The target is an acyl carrier protein from Streptomyces.

Target sequence: MSDTRAAAEEIVAGSWERHTGMPPAADSNFFADGGTSVGMIRLVQDIGDGLGVALEFADVYAVETYAELCGLIGAQRAATDSPGRTSLRGSA

Starting minibinder sequence: SVRRIRRLYRRALREVARARSPEEAAEIVRRFMRQVSREVEAAGSGREARARDYEGRKLIAKLYHALREKGLSVDEIERLRGDF

Predicted complex (target, then binder):
Amino acid sequence: MSDTRAAAEEIVAGSWERHTGMPPAADSNFFADGGTSVGMIRLVQDIGDGLGVALEFADVYAVETYAELCGLIGAQRAATDSPGRTSLRGSA
Amino acid sequence: SVRRIRRLYRRALREVARARSPEEAAEIVRRFMRQVSREVEAAGSGREARARDYEGRKLIAKLYHALREKGLSVDEIERLRGDF
Repeated sequence: MSDTRAAAEEIVAGSWERHTGMPPAADSNFFADGGTSVGMIRLVQDIGDGLGVALEFADVYAVETYAELCGLIGAQRAATDSPGRTSLRGSA
Repeated sequence: SVRRIRRLYRRALREVARARSPEEAAEIVRRFMRQVSREVEAAGSGREARARDYEGRKLIAKLYHALREKGLSVDEIERLRGDF
């Protein structure tokens, strides 16, 4: 259980750094850290695929900080686990 | 100005919503990107140029999302990015 959480945190932080060039801090903002317009689209896709969650762009766009993003992802993971079986990771 | 970029965005979003093909929607967004580029260049350098660039990048991301709803893949959208 704790290993699964740590793996999820690695995916989220890794995706952030890949698309901004900077490791995230709790108060980091995606565009202020160097994220691009297409980078945000890719970020949502990468995290959703990597964690098998339905991550909506509009919800990601509305958060301001990395900490808020992590909270959103946690809520979406809980919702995804509830409605049914886990989706295949990385589905295209 | 940032206000002008936001006004142009609202127009582009309405046009994308009414677009009849992915190609038409892509051209609308490409035009908006050119408009943002002109607004950033007009500000020169410094804080104002960075503010326009920042706002433009945020609004372009929203328009890219609208293009996905029109059927463009992320790969197709990436080919539109040009300067952004």

Every structure and binding outcome described here comes from computational prediction, not from measurement.

## Variant 1: E39Q+E69K

E39Q+E69K is predicted to strengthen binding relative to the starting design, and this variant becomes the incumbent. Binder positions 39 (helix 2) and 69 (helix 3) have no stable contact with the target before or after, so contacts do not explain the gain. The binder's more positive charge may contribute.

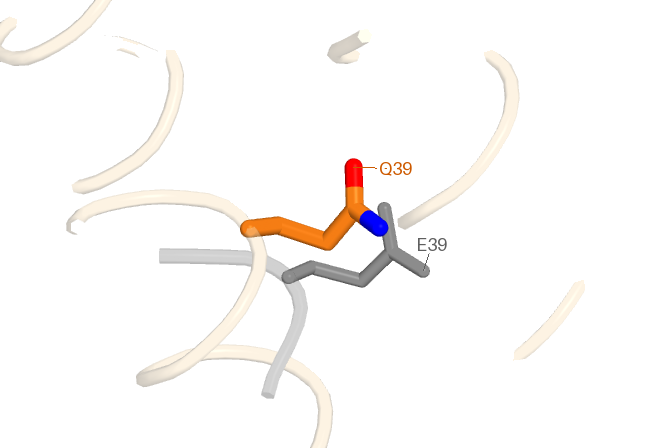
E39Q, with the old side chain gray and the new one orange; target residues, blue in other close-ups, are too distant to draw. The close-ups each come from a single predicted structure, whose polar contacts are dashed; a bond that most other predictions lack is treated as absent in the text.

## Variant 2: H65Y

H65Y is computed to be strongly unfavorable. His65, on binder helix 3, rests against target Phe57. Tyrosine keeps that contact and reaches target Ile41, but binder Arg57 loses its hydrogen bond to the backbone of target Gly35. The larger ring may shift the helix.

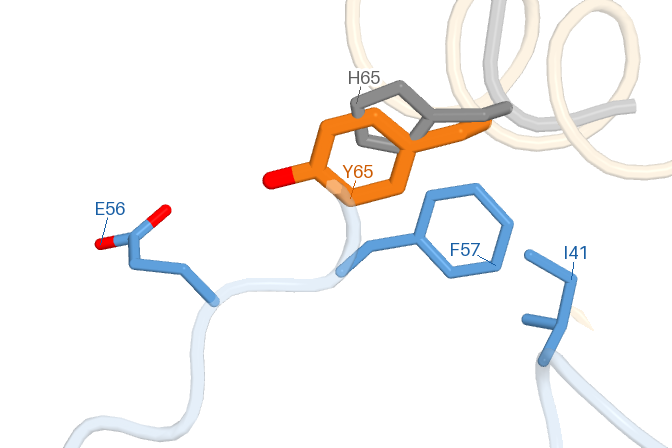
H65Y beside target Ile41, Glu56 and Phe57.

## Variant 3: Y64V

Y64V is predicted to weaken binding sharply. Tyr64, also on binder helix 3, covers target Ser37, Val38 and Ile41. With valine, the binder cannot be placed reliably, perhaps because a short, branched side chain cannot span this largely nonpolar patch.

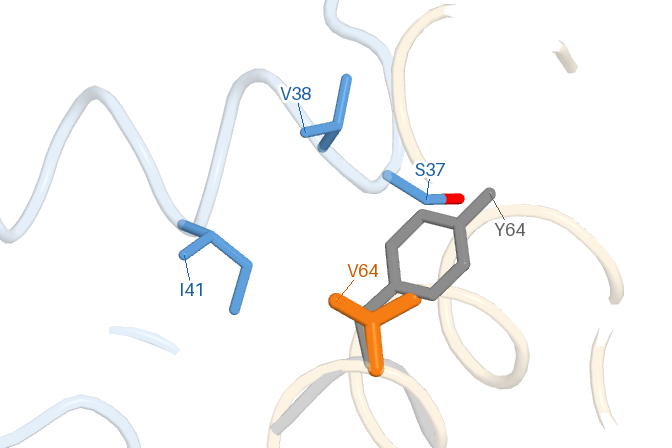
Y64V laid onto the incumbent's pose, near target Ser37, Val38 and Ile41.

## Variant 4: L59M+Y64T+H65M

The combination L59M+Y64T+H65M is computed to be highly unfavorable. Binder Leu59 only grazes target Tyr61, but the other changes remove the rings facing target Ser37, Val38, Ile41 and Phe57. No dependable binding arrangement emerges. Losing those rings is a plausible cause, though the three effects cannot be separated.

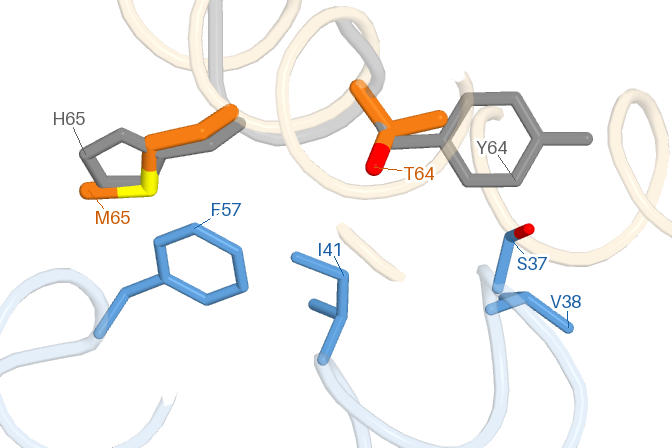
H65M and Y64T overlaid on the incumbent's pose, with target Ser37, Val38, Ile41 and Phe57.

## Variant 5: K62W

K62W is predicted to strengthen binding greatly and is carried forward. Lys62, on binder helix 3, contacts target Tyr61, whereas tryptophan lies against target Phe57, Ala58 and Tyr61. Its broad ring probably buries more of this nonpolar, aromatic surface, outweighing a lost contact between binder Ala61 and target Phe57.

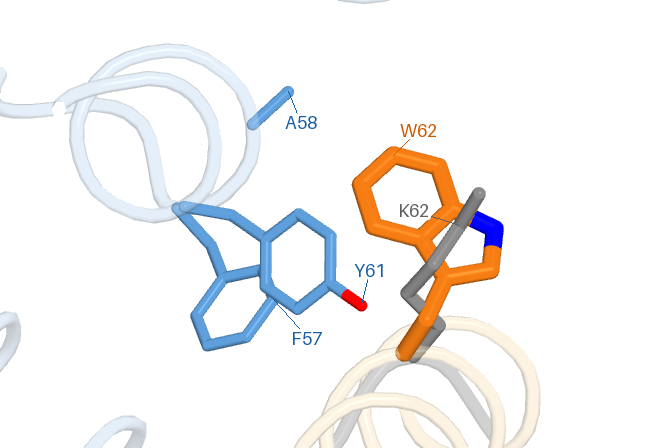
K62W beside target Phe57, Ala58 and Tyr61.

## Variant 6: H65W+I77L

Against the new incumbent, H65W+I77L is computed to be very unfavorable. Binder Trp65 meets target Phe57 as histidine did, finding no new partner despite its bulk. On binder helix 4, Ile77 brushes target Val38, and leucine adds only a faint touch on target Ile41. These contacts leave the loss unexplained, although variant 2 suggests that position 65 tolerates larger rings poorly.

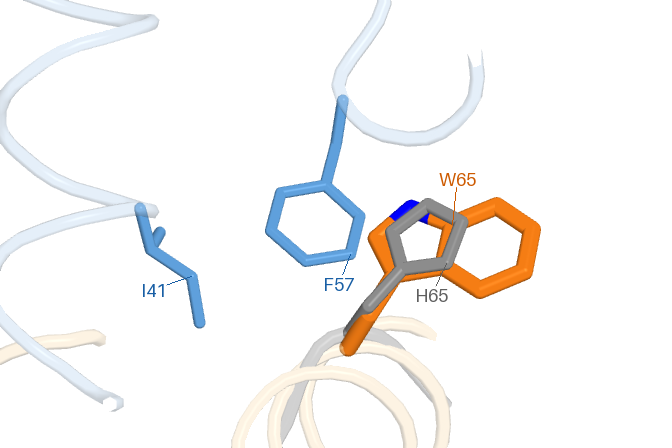
H65W with target Ile41 and Phe57.

## Variant 7: Y54F+A61K

With Y54F+A61K, predicted binding weakens severely. In the incumbent, binder Tyr54 lies against target Phe31 and Ala32, and binder Ala61 against target Phe31 and Ser37. The variant's placement is uncertain. Y54F removes only a hydroxyl, so the likelier cause is a long, charged lysine where a methyl group sat.

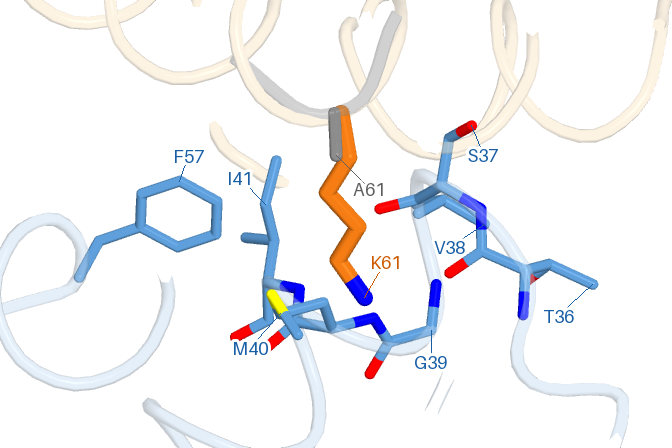
A61K superimposed on the incumbent's pose, near target residues including Ser37, Met40 and Phe57.

## Variant 8: Y64R+I77L

Y64R+I77L is computed to be strongly unfavorable. No trustworthy complex is obtained. Binder Ile77 is marginal to the interface, so suspicion falls on position 64, where flexible, charged arginine seems a poor substitute for a ring over target Val38 and Ile41.

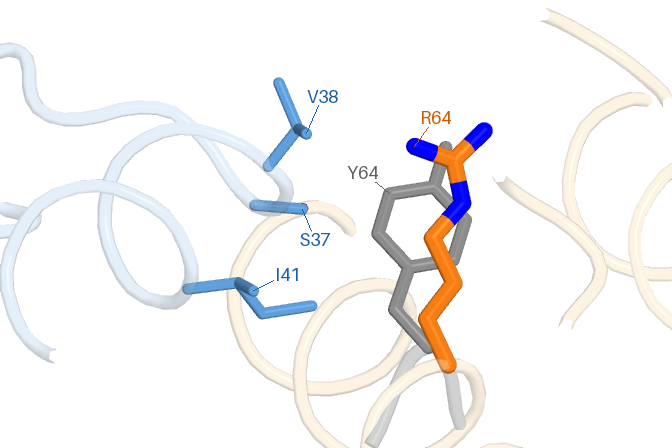
Y64R laid onto the incumbent's pose, beside target Ser37, Val38 and Ile41.

## Variant 9: H65I

The single change H65I is predicted to weaken binding greatly. Where His65 met target Phe57, isoleucine leaves the binder without a well-defined position. Hydrophobicity alone appears insufficient, and histidine's flat shape or polarity may matter.

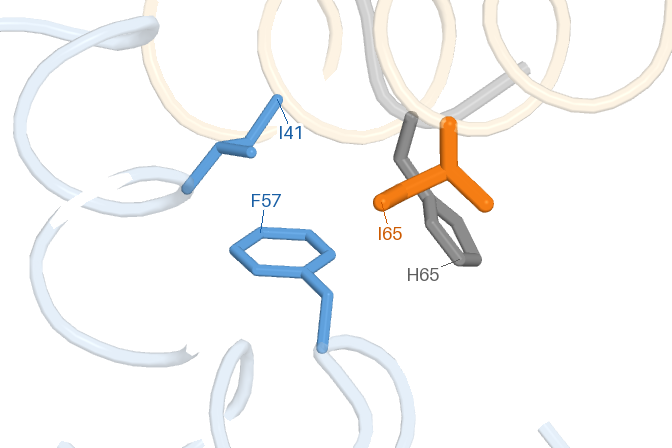
H65I near target Ile41 and Phe57.

## Variant 10: A61N

A61N is computed to be highly unfavorable. Binder Ala61 nestles against target Phe31 and Ser37, and with asparagine no reliable arrangement is found. Helix 3 probably approaches too closely here to admit a larger, polar group, which would also fit variant 7.

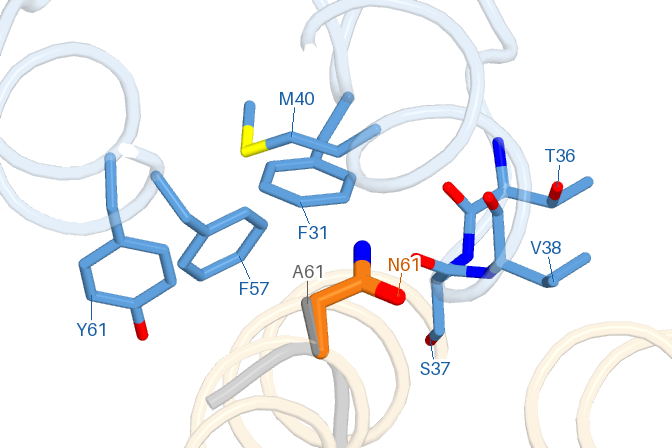
A61N overlaid on the incumbent's pose, among target residues including Phe31, Ser37, Met40 and Phe57.

## Variant 11: R57I

R57I is computed to be about neutral, so the incumbent stays. Arg57, on binder helix 3, leans on target Phe31 and hydrogen-bonds to the backbone of target Phe31 and Gly35. Isoleucine gives up those bonds, contacts target Phe31 and Thr36, and keeps the hydrogen bond between its own backbone and target Ser37. Nonpolar contact may offset the lost bonds.

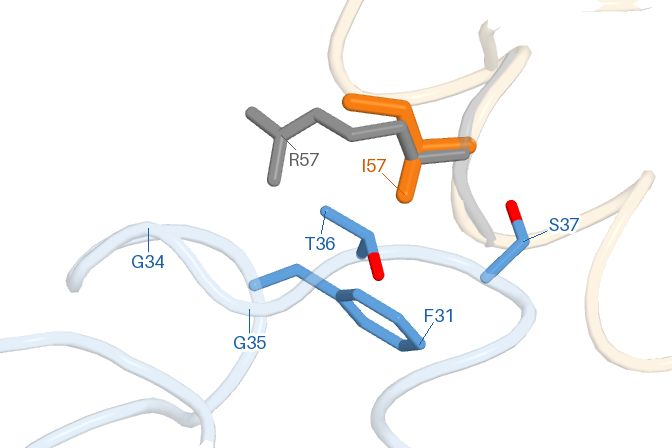
R57I with target Phe31, Gly34, Gly35, Thr36 and Ser37.

## Variant 12: Y54V+R57V+L59A

Together, Y54V+R57V+L59A is predicted to strengthen binding, and all three changes pass into the incumbent. On binder helix 3, Val54 retains contact with target Phe31 and Ala32, while Ala59, like leucine, only skims target Tyr61. Binder Val57 loses arginine's side-chain hydrogen bonds but fits against target Phe31, Thr36 and Ser37, keeping the backbone bond. Compact side chains may seat the helix more snugly, but no single change can be credited.

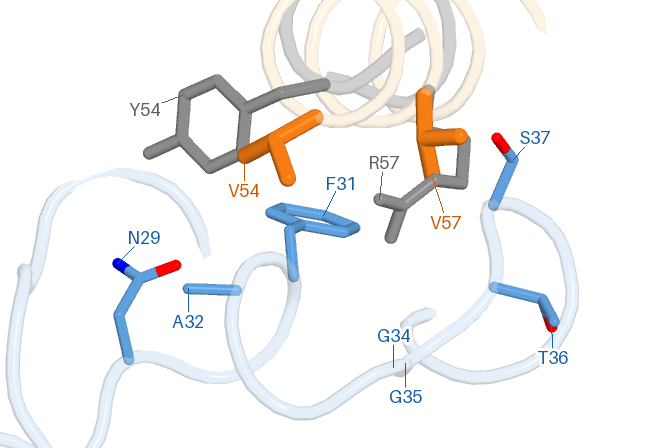
R57V and Y54V near target residues including Phe31, Ala32, Thr36 and Ser37.

## Variant 13: V57R+A59L+H65Y

V57R+A59L+H65Y is computed to be very unfavorable. Binder Arg57 regains its bond to the backbone of target Gly35, Leu59 stays peripheral, and Tyr65 still meets target Phe57. However, binder Ala61 loses contact with target Phe31, and binder Arg68 with target Ile41. As in variant 2, Tyr65 accompanies losses elsewhere on the helix, though the two reversions may share responsibility.

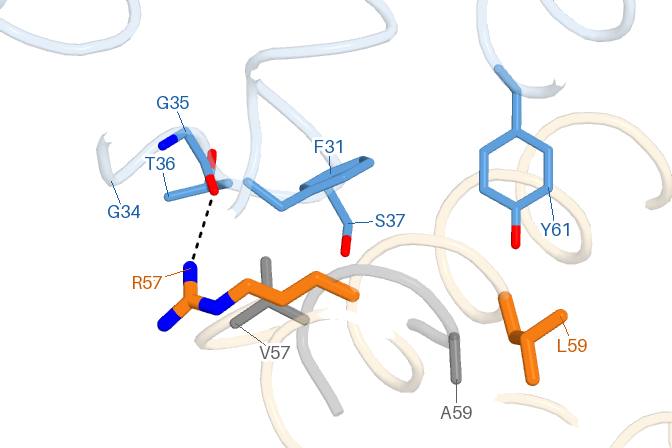
V57R and A59L with target residues including Phe31, Gly35, Ser37 and Tyr61.

## Variant 14: Y64M+R68Y+R81G

Y64M+R68Y+R81G is predicted to weaken binding. Binder Met64 only brushes the patch that tyrosine covered, and position 68 trades contact with target Ile41 for a hydrogen bond to target Gln45. Position 81, on binder helix 4, remains marginal.

Hydrogen bonds appear from binder Lys58 to the backbone of target Tyr61, and between the backbones of binder Phe84 and target Ser37, while binder Val57 loses its packing against that serine. The added bonds apparently do not repay the lost packing.

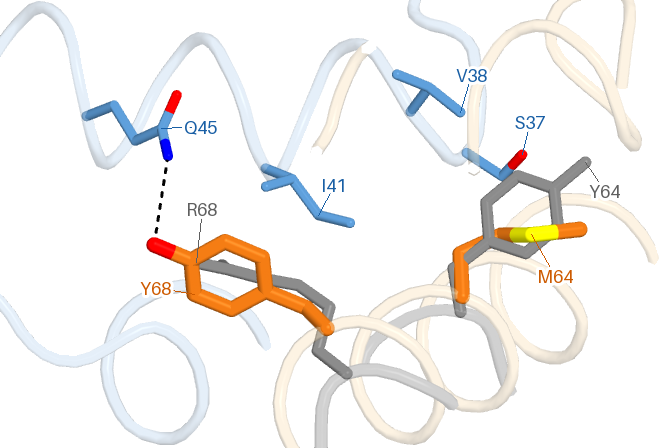
Y64M and R68Y beside target Ser37, Val38, Ile41 and Gln45.

## Variant 15: H65L

For H65L, the computed effect is strongly unfavorable. Replacing the ring that meets target Phe57 leaves the binder's placement unresolved. Leucine suits helices well, so the loss more likely reflects fit at the interface than helix stability.

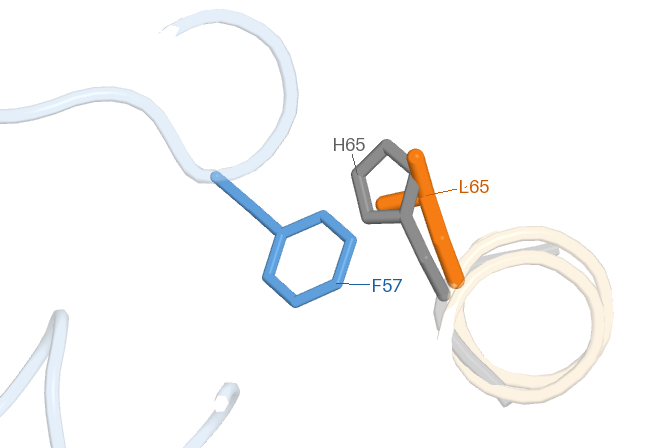
H65L superimposed on the incumbent's pose, next to target Phe57.

## Variant 16: W62Y+Y64F

The pair W62Y+Y64F is predicted to weaken binding and is not kept. Binder Tyr62 holds target Phe57 and Tyr61 but misses Ala58, while binder Phe64 holds target Ser37 and Val38 but misses Ile41. Both replacements are aromatic yet smaller, and either loss of reach could be responsible.

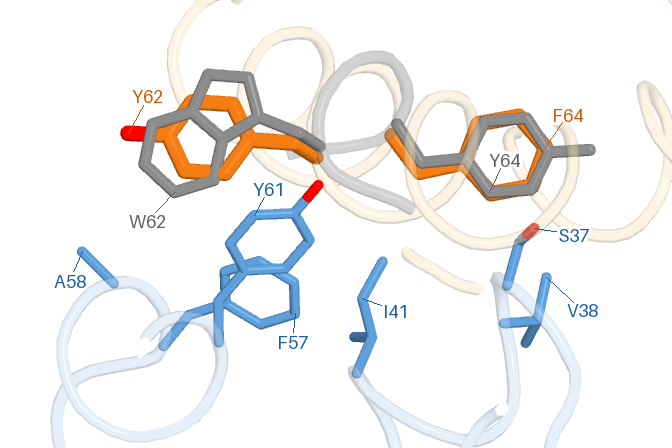
W62Y and Y64F with target Ser37, Val38, Ile41, Phe57, Ala58 and Tyr61.

## The final design and what the predictions favor

Variant 12 is the best overall. It carries E39Q+Y54V+R57V+L59A+K62W+E69K and is predicted to bind far more strongly than the starting design.

Final sequence: SVRRIRRLYRRALREVARARSPEEAAEIVRRFMRQVSRQVEAAGSGREARARDVEGVKAIAWLYHALRKKGLSVDEIERLRGDF

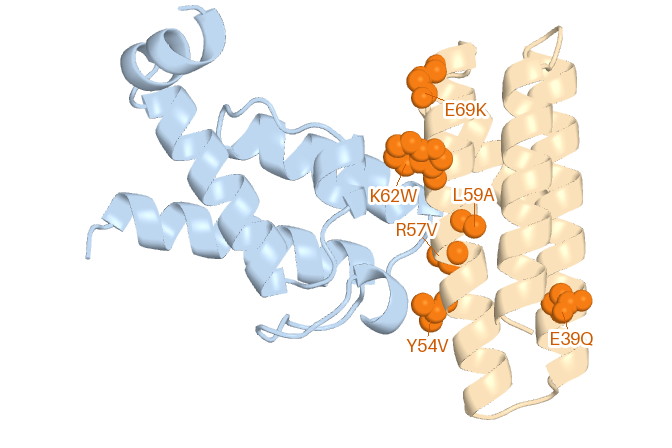
The final complex, with the target pale blue, the binder pale orange and side chains that differ from the start as orange spheres.

The predictions favor a binder whose helix 3 combines large rings with compact side chains. Tryptophan at binder position 62, across target Phe57, Ala58 and Tyr61, gives the clearest single gain. Tyrosine is preferred at 64, over target Ser37, Val38 and Ile41, and histidine at 65, against target Phe57. Alanine suits position 61. Valines at 54 and 57, beside target Phe31, are favored in combination with alanine at 59.

Binder Lys58, Ile60 and Arg68 complete this face. On helix 4, binder Val74 contacts target Ile41 and Arg42, while binder Asp75 and Glu78 form salt bridges with that arginine; these three positions are untested.

The predictions argue against larger polar or charged residues at 61, smaller or nonaromatic residues at 64, and either bigger rings or aliphatic chains at 65. They also caution against accepting a new hydrogen bond or contact at the cost of existing packing.